# A nanobody against a Hymenobacter STAS domain

The binder covers a patch of a STAS domain-containing protein from Hymenobacter, where helical residues, several of them charged, lie beside a short loop.

Target: MLPESYLLLLTPGPPKDPESALDFSLGCAYRSGKPAVWVDCELVNALSTESTRALWSYHRKLQEEHKQLVVVHASDELKQNLLHWQTGPNLCFAPTLIDAAWHSGLRLVA

Starting nanobody: EVQLVESGGGLVQAGGSLRLSCVASGIDFSLDFMAWYRQPPGNERDWVATIEDDDKFYADSVKGRFTVSRDNAKNTLYLQMNSLEPEDTATYYCWDPERKIWGQGTLVTVSS

Here is the predicted structure of the unmutated complex.
């Protein structure tokens, strides 16, 4: 686990409580101050309307602070659904956590 | 039926300004989460700006020159465009992401 990232692993189905909702979890990641937030979609193939809006909202907020949101392990179906909802700068997709680390680490080296 | 209608486009010289309007119609319509896109001739549509509640976001290419706003009493979304450049030439669309509705577009042509 890289110290410069906040990892969120998404799980299928509705959240078990309000603190499990993606909006709440992204808020915690945003307030952590970490320069990168990784949203791991390995276990999901779709997001609710509410989760999709939250993802885009925090992507926009992070970009305004020159921080990065990376969507990791997204299926092609999930990628297309997210892009259909574009309301901000292009999302960053990484096929693996190692690729997400390159996005975060390469920014610091360059 | 919910509809979005853009207006305010036209021909303007580089360095000039235009204000685009997007009038929304329909029962229980809300402008709390709306976006502007543009499609340059022969190109794909590009995101321009988003307003979400009190937050406003802009593409890098227009940041500092364009301002999105709304007037809920008039059901109207605005895009104020200043310091226009020829590269801003495009058909501009308002977009309601939640209802998945586009307006018909308004053409802005910026001459050098």
């Amino acid at each position: 686990m890289l110290p410069e990232s906040y990892l969120l692993l998404l799980t299928p189905g509705p959240p078990k409580d309000p603190e499990s909702a993606l909006d709440f979890s992204l808020g915690c990641a945003y307030r952590s101050g970490k320069p990168a937030v990784w949203v791991d979609c390995e276990l999901v193939n779709a997001l609710s309307t509410e989760s999709t809006r939250a993802l885009w909202s925090y992507h926009r907020k992070l970009q305004e602070e020159h921080k990065q949101l990376v969507v990791v392990h997204a299926s092609d179906e999930l990628k297309q659904n997210l892009l259909h909802w574009q309301t901000g700068p292009n999302l960053c997709f990484a096929p693996t956590l190692i690729d997400a680390a390159w996005h975060s680490g390469l920014r610091l080296v360059a | 039926e919910v509809q979005l209608v853009e207006s305010g486009g036209g021909l303007v010289q580089a360095g000039g300004s235009l204000r685009l309007s997007c009038v929304a119609s329909g029962i229980d319509f809300s402008l709390d989460f709306m976006a502007w896109y543009r499609q340059p001739p022969g190109n794909e549509r590009d995101w321009v700006a988003t307003i979400e509640d009190d937050d406003k976001f802009y593409a890098d290419s227009v940041k500092g020159r364009f301002t999105v706003s709304r007037d809920n009493a008039k059901n109207t979304l605005y895009l104020q465009m200043n310091s226009l450049e020829p590269e801003d030439t495009a058909t501009y669309y308002c977009w309601d992401p939640e209802r998945k509705i586009w307006g018909q577009g308004t053409l802005v042509t910026v001459s050098s």

Numbering runs sequentially along each chain rather than following an antibody scheme, and all edits are to the binder. Every structure and outcome here comes from computation, with nothing measured in a laboratory.

## D28G, E52D, F57W and K100Q

Q: What do these edits across the three CDRs do?

A: Together they are predicted to be neutral and are not kept. Binder W57 packs against target R60, K61 and E64, as phenylalanine does. Binder D52 retains the salt bridges to target R53 and R60 but loses its hydrogen bond to target S57. Positions 28 and 100 make little or no contact either way.

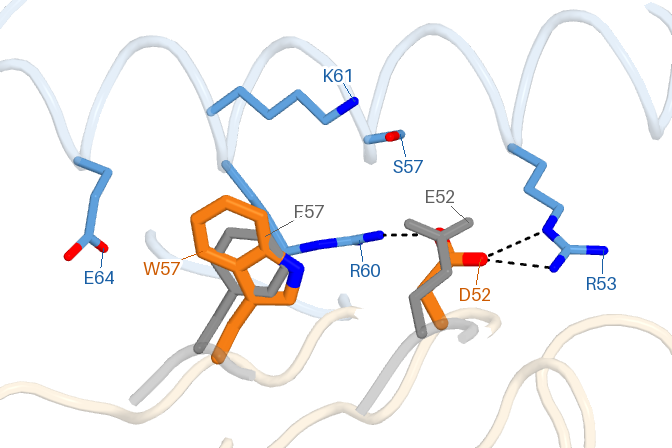
F57W and E52D near target R53, S57, R60, K61 and E64, with old side chains gray, new ones orange and target residues blue. Only one of the repeated predictions is pictured each time, with dashes for its possible hydrogen bonds; a bond that most other predictions lack is treated as absent in the text.

## E52D

Q: What does this CDR2 edit do alone?

A: It is predicted to be neutral, so E52 stays. The shorter aspartate gives up packing on target R53 and the bond to target S57 but still pairs with both arginines, while binder D53 gains a salt bridge to target R53. Charge seems to matter more than reach.

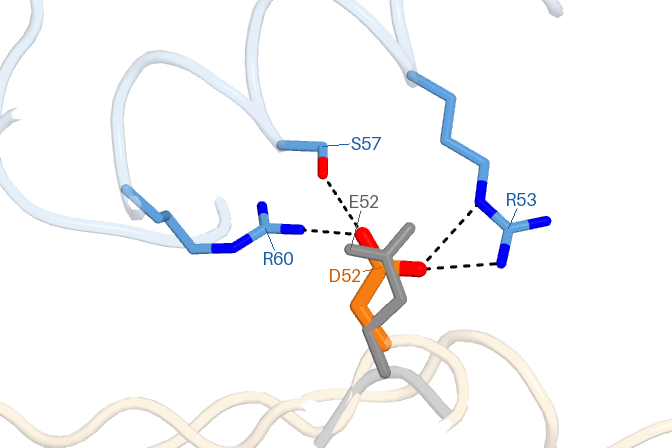
E52D beside target R53, S57 and R60.

## T50E

Q: How does glutamate fare at this CDR2 position?

A: The edit is predicted to be strongly deleterious. Binder T50 packs against target R60 and T87 and hydrogen-bonds to the T87 backbone; with glutamate, no reliable complex emerges. Despite the nearby arginine, a longer, charged side chain probably fits this spot poorly.

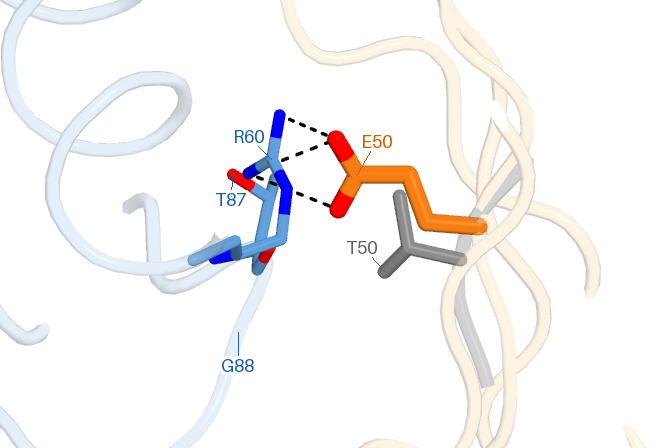
T50E beside target R60, T87 and G88.

## E52V

Q: What happens with valine at position 52?

A: E52V is predicted to be strongly deleterious, and the binder's placement becomes uncertain. Valine cannot form glutamate's salt bridges to target R53 and R60 or its bond to target S57. Since aspartate is tolerated, the missing charge is the likely cause.

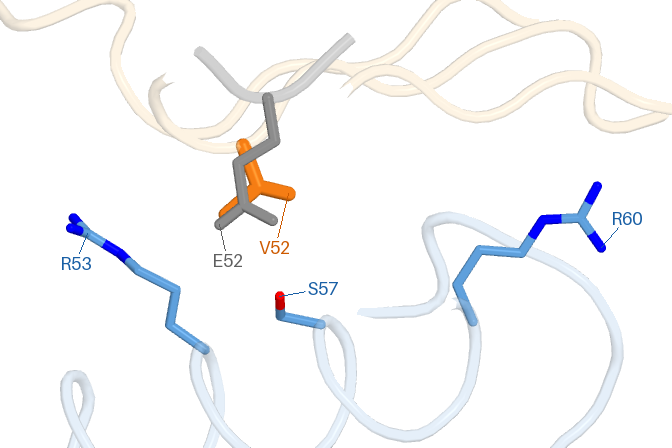
E52V beside target R53, S57 and R60.

## P97A

Q: What does alanine do in CDR3?

A: It is predicted to be highly deleterious. Binder P97 rests against target W85 and T87, whereas the variant has no dependable binding arrangement. Alanine offers less nonpolar surface and may also loosen the loop.

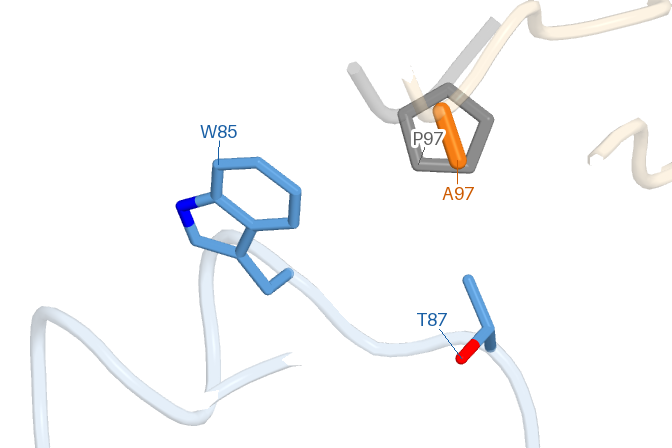
P97A, laid onto the earlier design's pose, near target W85 and T87.

## P97K

Q: And lysine at the same position?

A: This too is predicted to be strongly deleterious, with no convincing docking. A long, flexible, charged chain is probably a poor substitute for proline's compact ring against target W85 and T87.

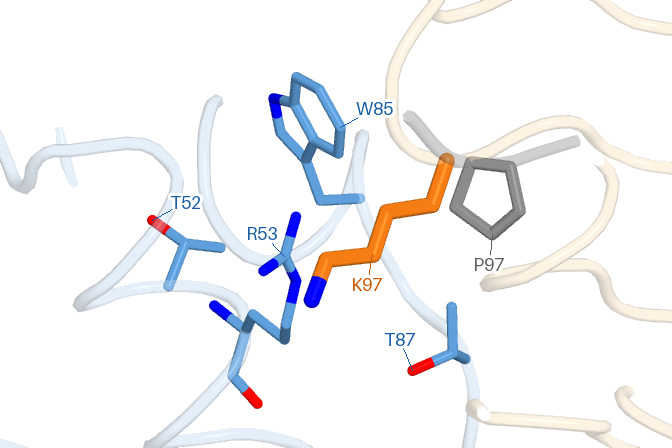
P97K near target T52, R53, W85 and T87.

## D28G

Q: What does this CDR1 edit do alone?

A: It is predicted to be beneficial, and the variant becomes the best design so far. Neither aspartate nor glycine touches the target steadily, so contacts do not explain the gain. Glycine might let the loop adopt a more favorable shape.

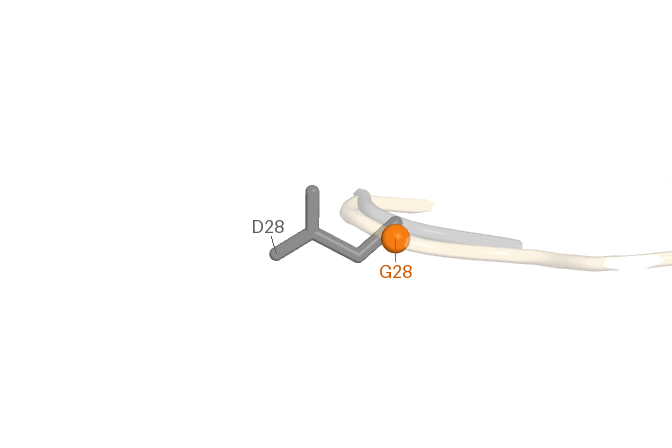
D28G, with no target residue close enough to be drawn.

## F33W

Q: How does a larger ring fare in CDR1?

A: F33W is predicted to be severely deleterious. In the best design so far, binder F33 lies against target R53, W85 and T87. Tryptophan yields no trustworthy complex, suggesting that it crowds this space.

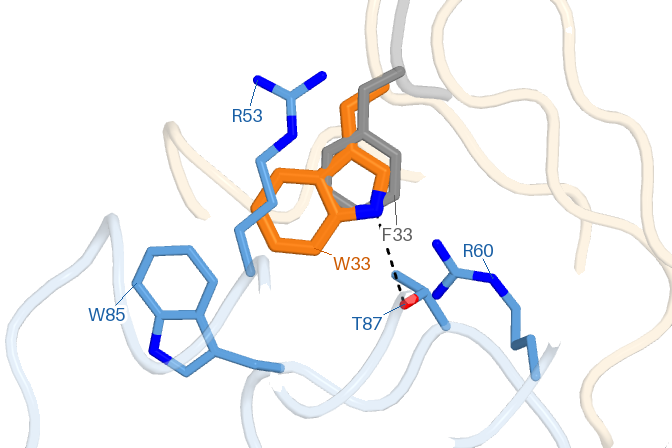
F33W among target R53, R60, W85 and T87.

## F33L

Q: What about leucine there?

A: F33L is predicted to be beneficial and is carried forward. Leucine keeps the packing on target R53 and W85 but leaves T87. Binder W47 also loses its packing on target Q86, and binder E98 its packing on target R53. A smaller hydrophobic side chain apparently fits better, even with less contact.

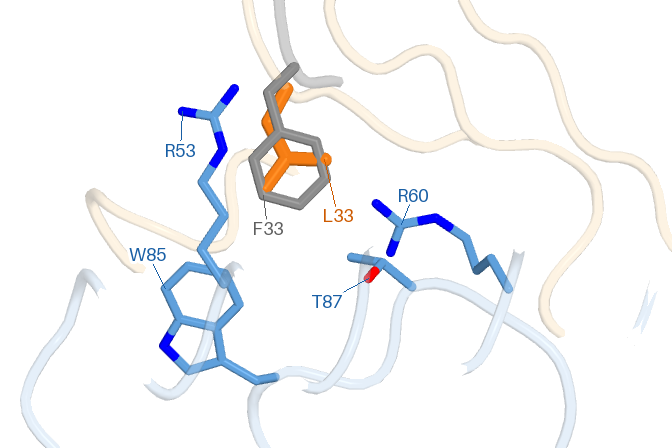
F33L among target R53, R60, W85 and T87.

## G28D, F29I, L33F and F57Y

Q: What follows from combining these CDR1 and CDR2 edits?

A: The set is predicted to be strongly deleterious. Binder F33 touches target T87 instead of W85, Y57 loses the contact with target K61, and positions 28 and 29 stay off the interface. Binder K63 also loses its salt bridge to target E64. Reversing two favorable edits plausibly contributes, but no edit can be singled out.

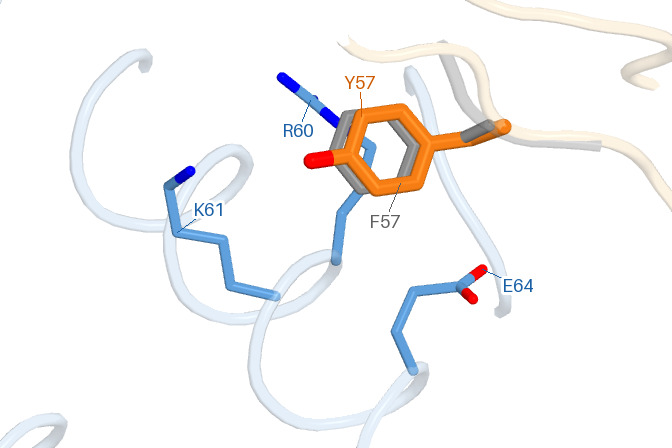
F57Y beside target R60, K61 and E64.

## F29A, D53G, K56T and K100Q

Q: How does this combination, spanning all three CDRs, perform?

A: It is predicted to be beneficial, and all four edits join the best design so far. Binder G53 gives up a salt bridge to target R53, while binder E98 regains packing on that arginine. Binder Q100 only grazes target H84 and W85, where lysine packs on H84. Positions 29 and 56 make no lasting contact. The contacts offer no clear explanation, and the credit belongs to the group.

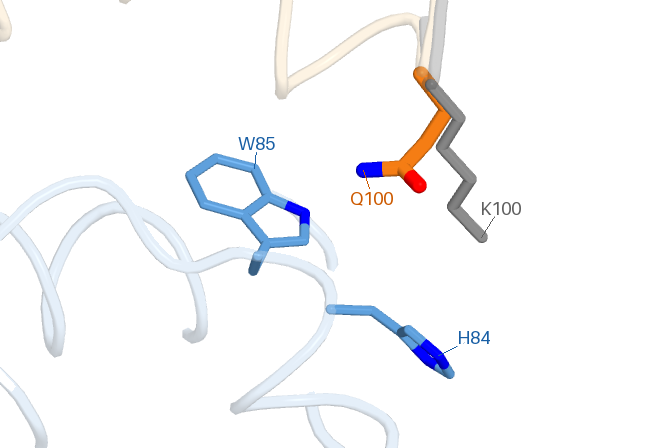
K100Q beside target H84 and W85.

## L33F, D55E, F57L and E98G

Q: What is the joint effect of these edits?

A: They are predicted to be strongly deleterious, leaving no reliable pose. Before editing, binder L33 and E98 pack on target R53 and W85, E98 pairs with target R53, D55 pairs with target K61, and F57 lies against target R60 and E64. Glycine necessarily removes the E98 interactions, but the edits' shares cannot be separated.

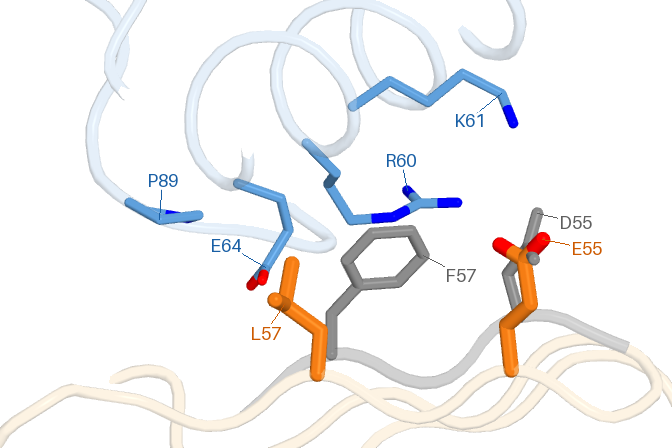
F57L and D55E near target R60, K61, E64 and P89.

## P97K in the updated design

Q: How does lysine fare in this background?

A: Again it is predicted to be strongly deleterious. The binder shifts, and K97 touches target W85 but not T87. Binder D32 and L33 lose their hold on target R53, and Y37 its hydrogen bond to the target Q86 backbone. Proline thus appears to help position the wider interface.

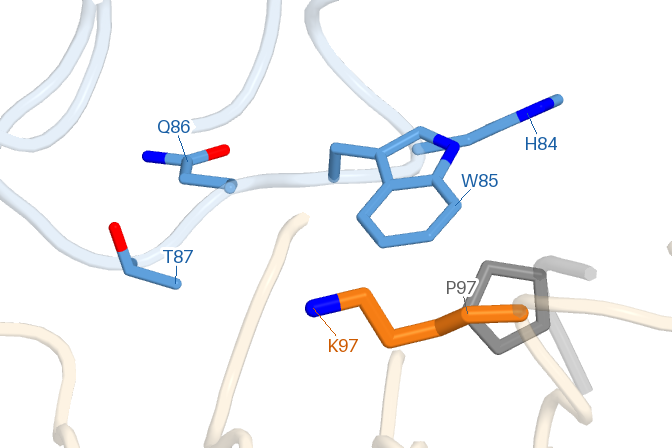
P97K near target H84, W85, Q86 and T87, with the old binder laid onto the new pose.

## P97R

Q: What does arginine do here?

A: P97R is predicted to be highly deleterious, and no credible complex forms. Like lysine, arginine probably cannot reproduce proline's snug fit against target W85 and T87.

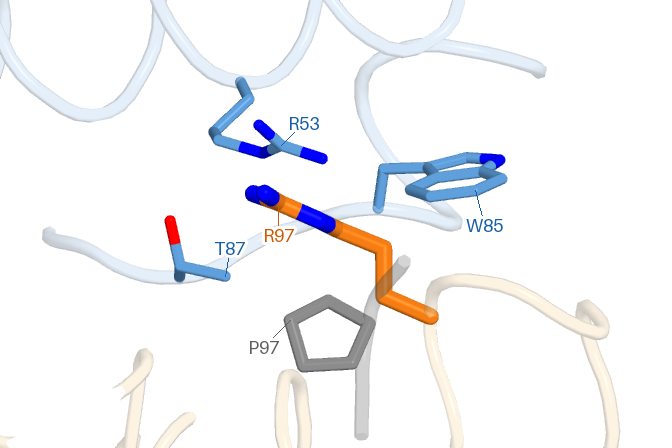
P97R near target R53, W85 and T87.

## E52Q

Q: What happens when this CDR2 acid becomes an amide?

A: The edit is predicted to be strongly deleterious. Glutamine hydrogen-bonds to target S57 and R60, but the salt bridges to target R53 and R60 disappear. Because its size nearly matches glutamate's, this is the clearest sign that negative charge is needed.

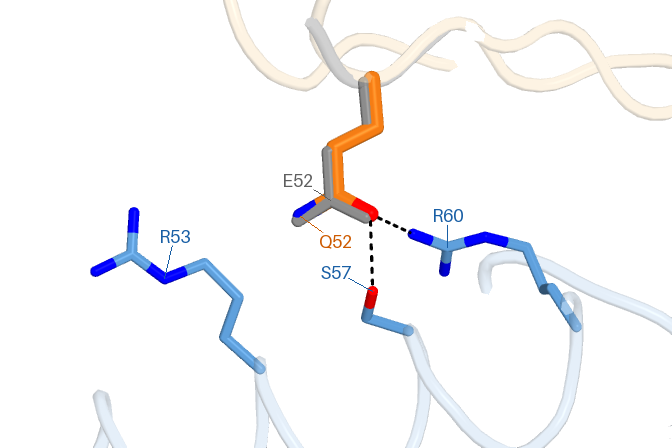
E52Q beside target R53, S57 and R60.

## D32E, L33G, E52K and D55Y

Q: How do these CDR1 and CDR2 edits fare together?

A: The combination is predicted to be severely deleterious, with no dependable placement. Binder D32 and D55 otherwise pair with target R53 and K61, respectively, and L33 packs on target R53 and W85. E52K puts a positive charge where glutamate meets the target's arginines, a plausible but unisolated cause.

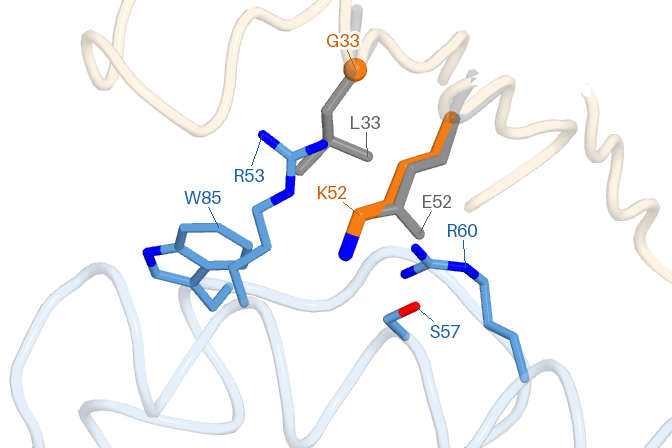
E52K and L33G, laid onto the earlier design's pose, near target R53, S57, R60 and W85.

## P97H

Q: What about histidine's ring in place of proline's?

A: P97H is predicted to be strongly deleterious. Histidine keeps contact with target W85 and T87 and adds R53, but binder L33 loses its packing on target W85, and binder E52 and E98 lose theirs on target R53. The added bulk seems to disturb its neighbors.

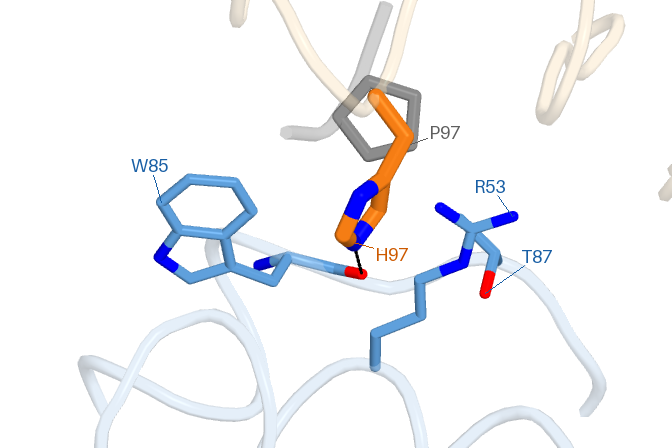
P97H near target R53, W85 and T87.

## What this target wants

The best design overall carries D28G, F29A, F33L, D53G, K56T and K100Q. Its modelled interface is confident, and it is predicted to be a large improvement on the start.

Final nanobody: EVQLVESGGGLVQAGGSLRLSCVASGIGASLDLMAWYRQPPGNERDWVATIEGDDTFYADSVKGRFTVSRDNAKNTLYLQMNSLEPEDTATYYCWDPERQIWGQGTLVTVSS

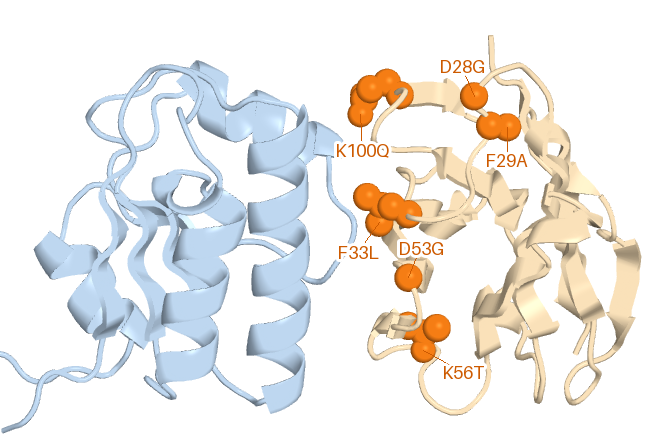
The final complex, with the target pale blue, the binder pale orange and side chains that differ from the start as orange spheres.

The predictions favor acidic side chains facing the target's basic helical surface. Binder position 52 needs glutamate or aspartate between target R53 and R60. Binder D32 and E98 also pair with target R53, and D55 with target K61, though none is tested alone.

Around target W85 and T87, they favor compact side chains: leucine at binder position 33, threonine at 50 and proline at 97. Binder Y37, W47 and W95 cover the target stretch from H84 to P89, while binder F57 packs against target R60 and E64. Away from the interface, glycine is preferred to aspartate at binder position 28.

The predictions argue against removing the charge at binder position 52, placing glutamate at 50 or tryptophan at 33, and replacing P97 with any residue tried.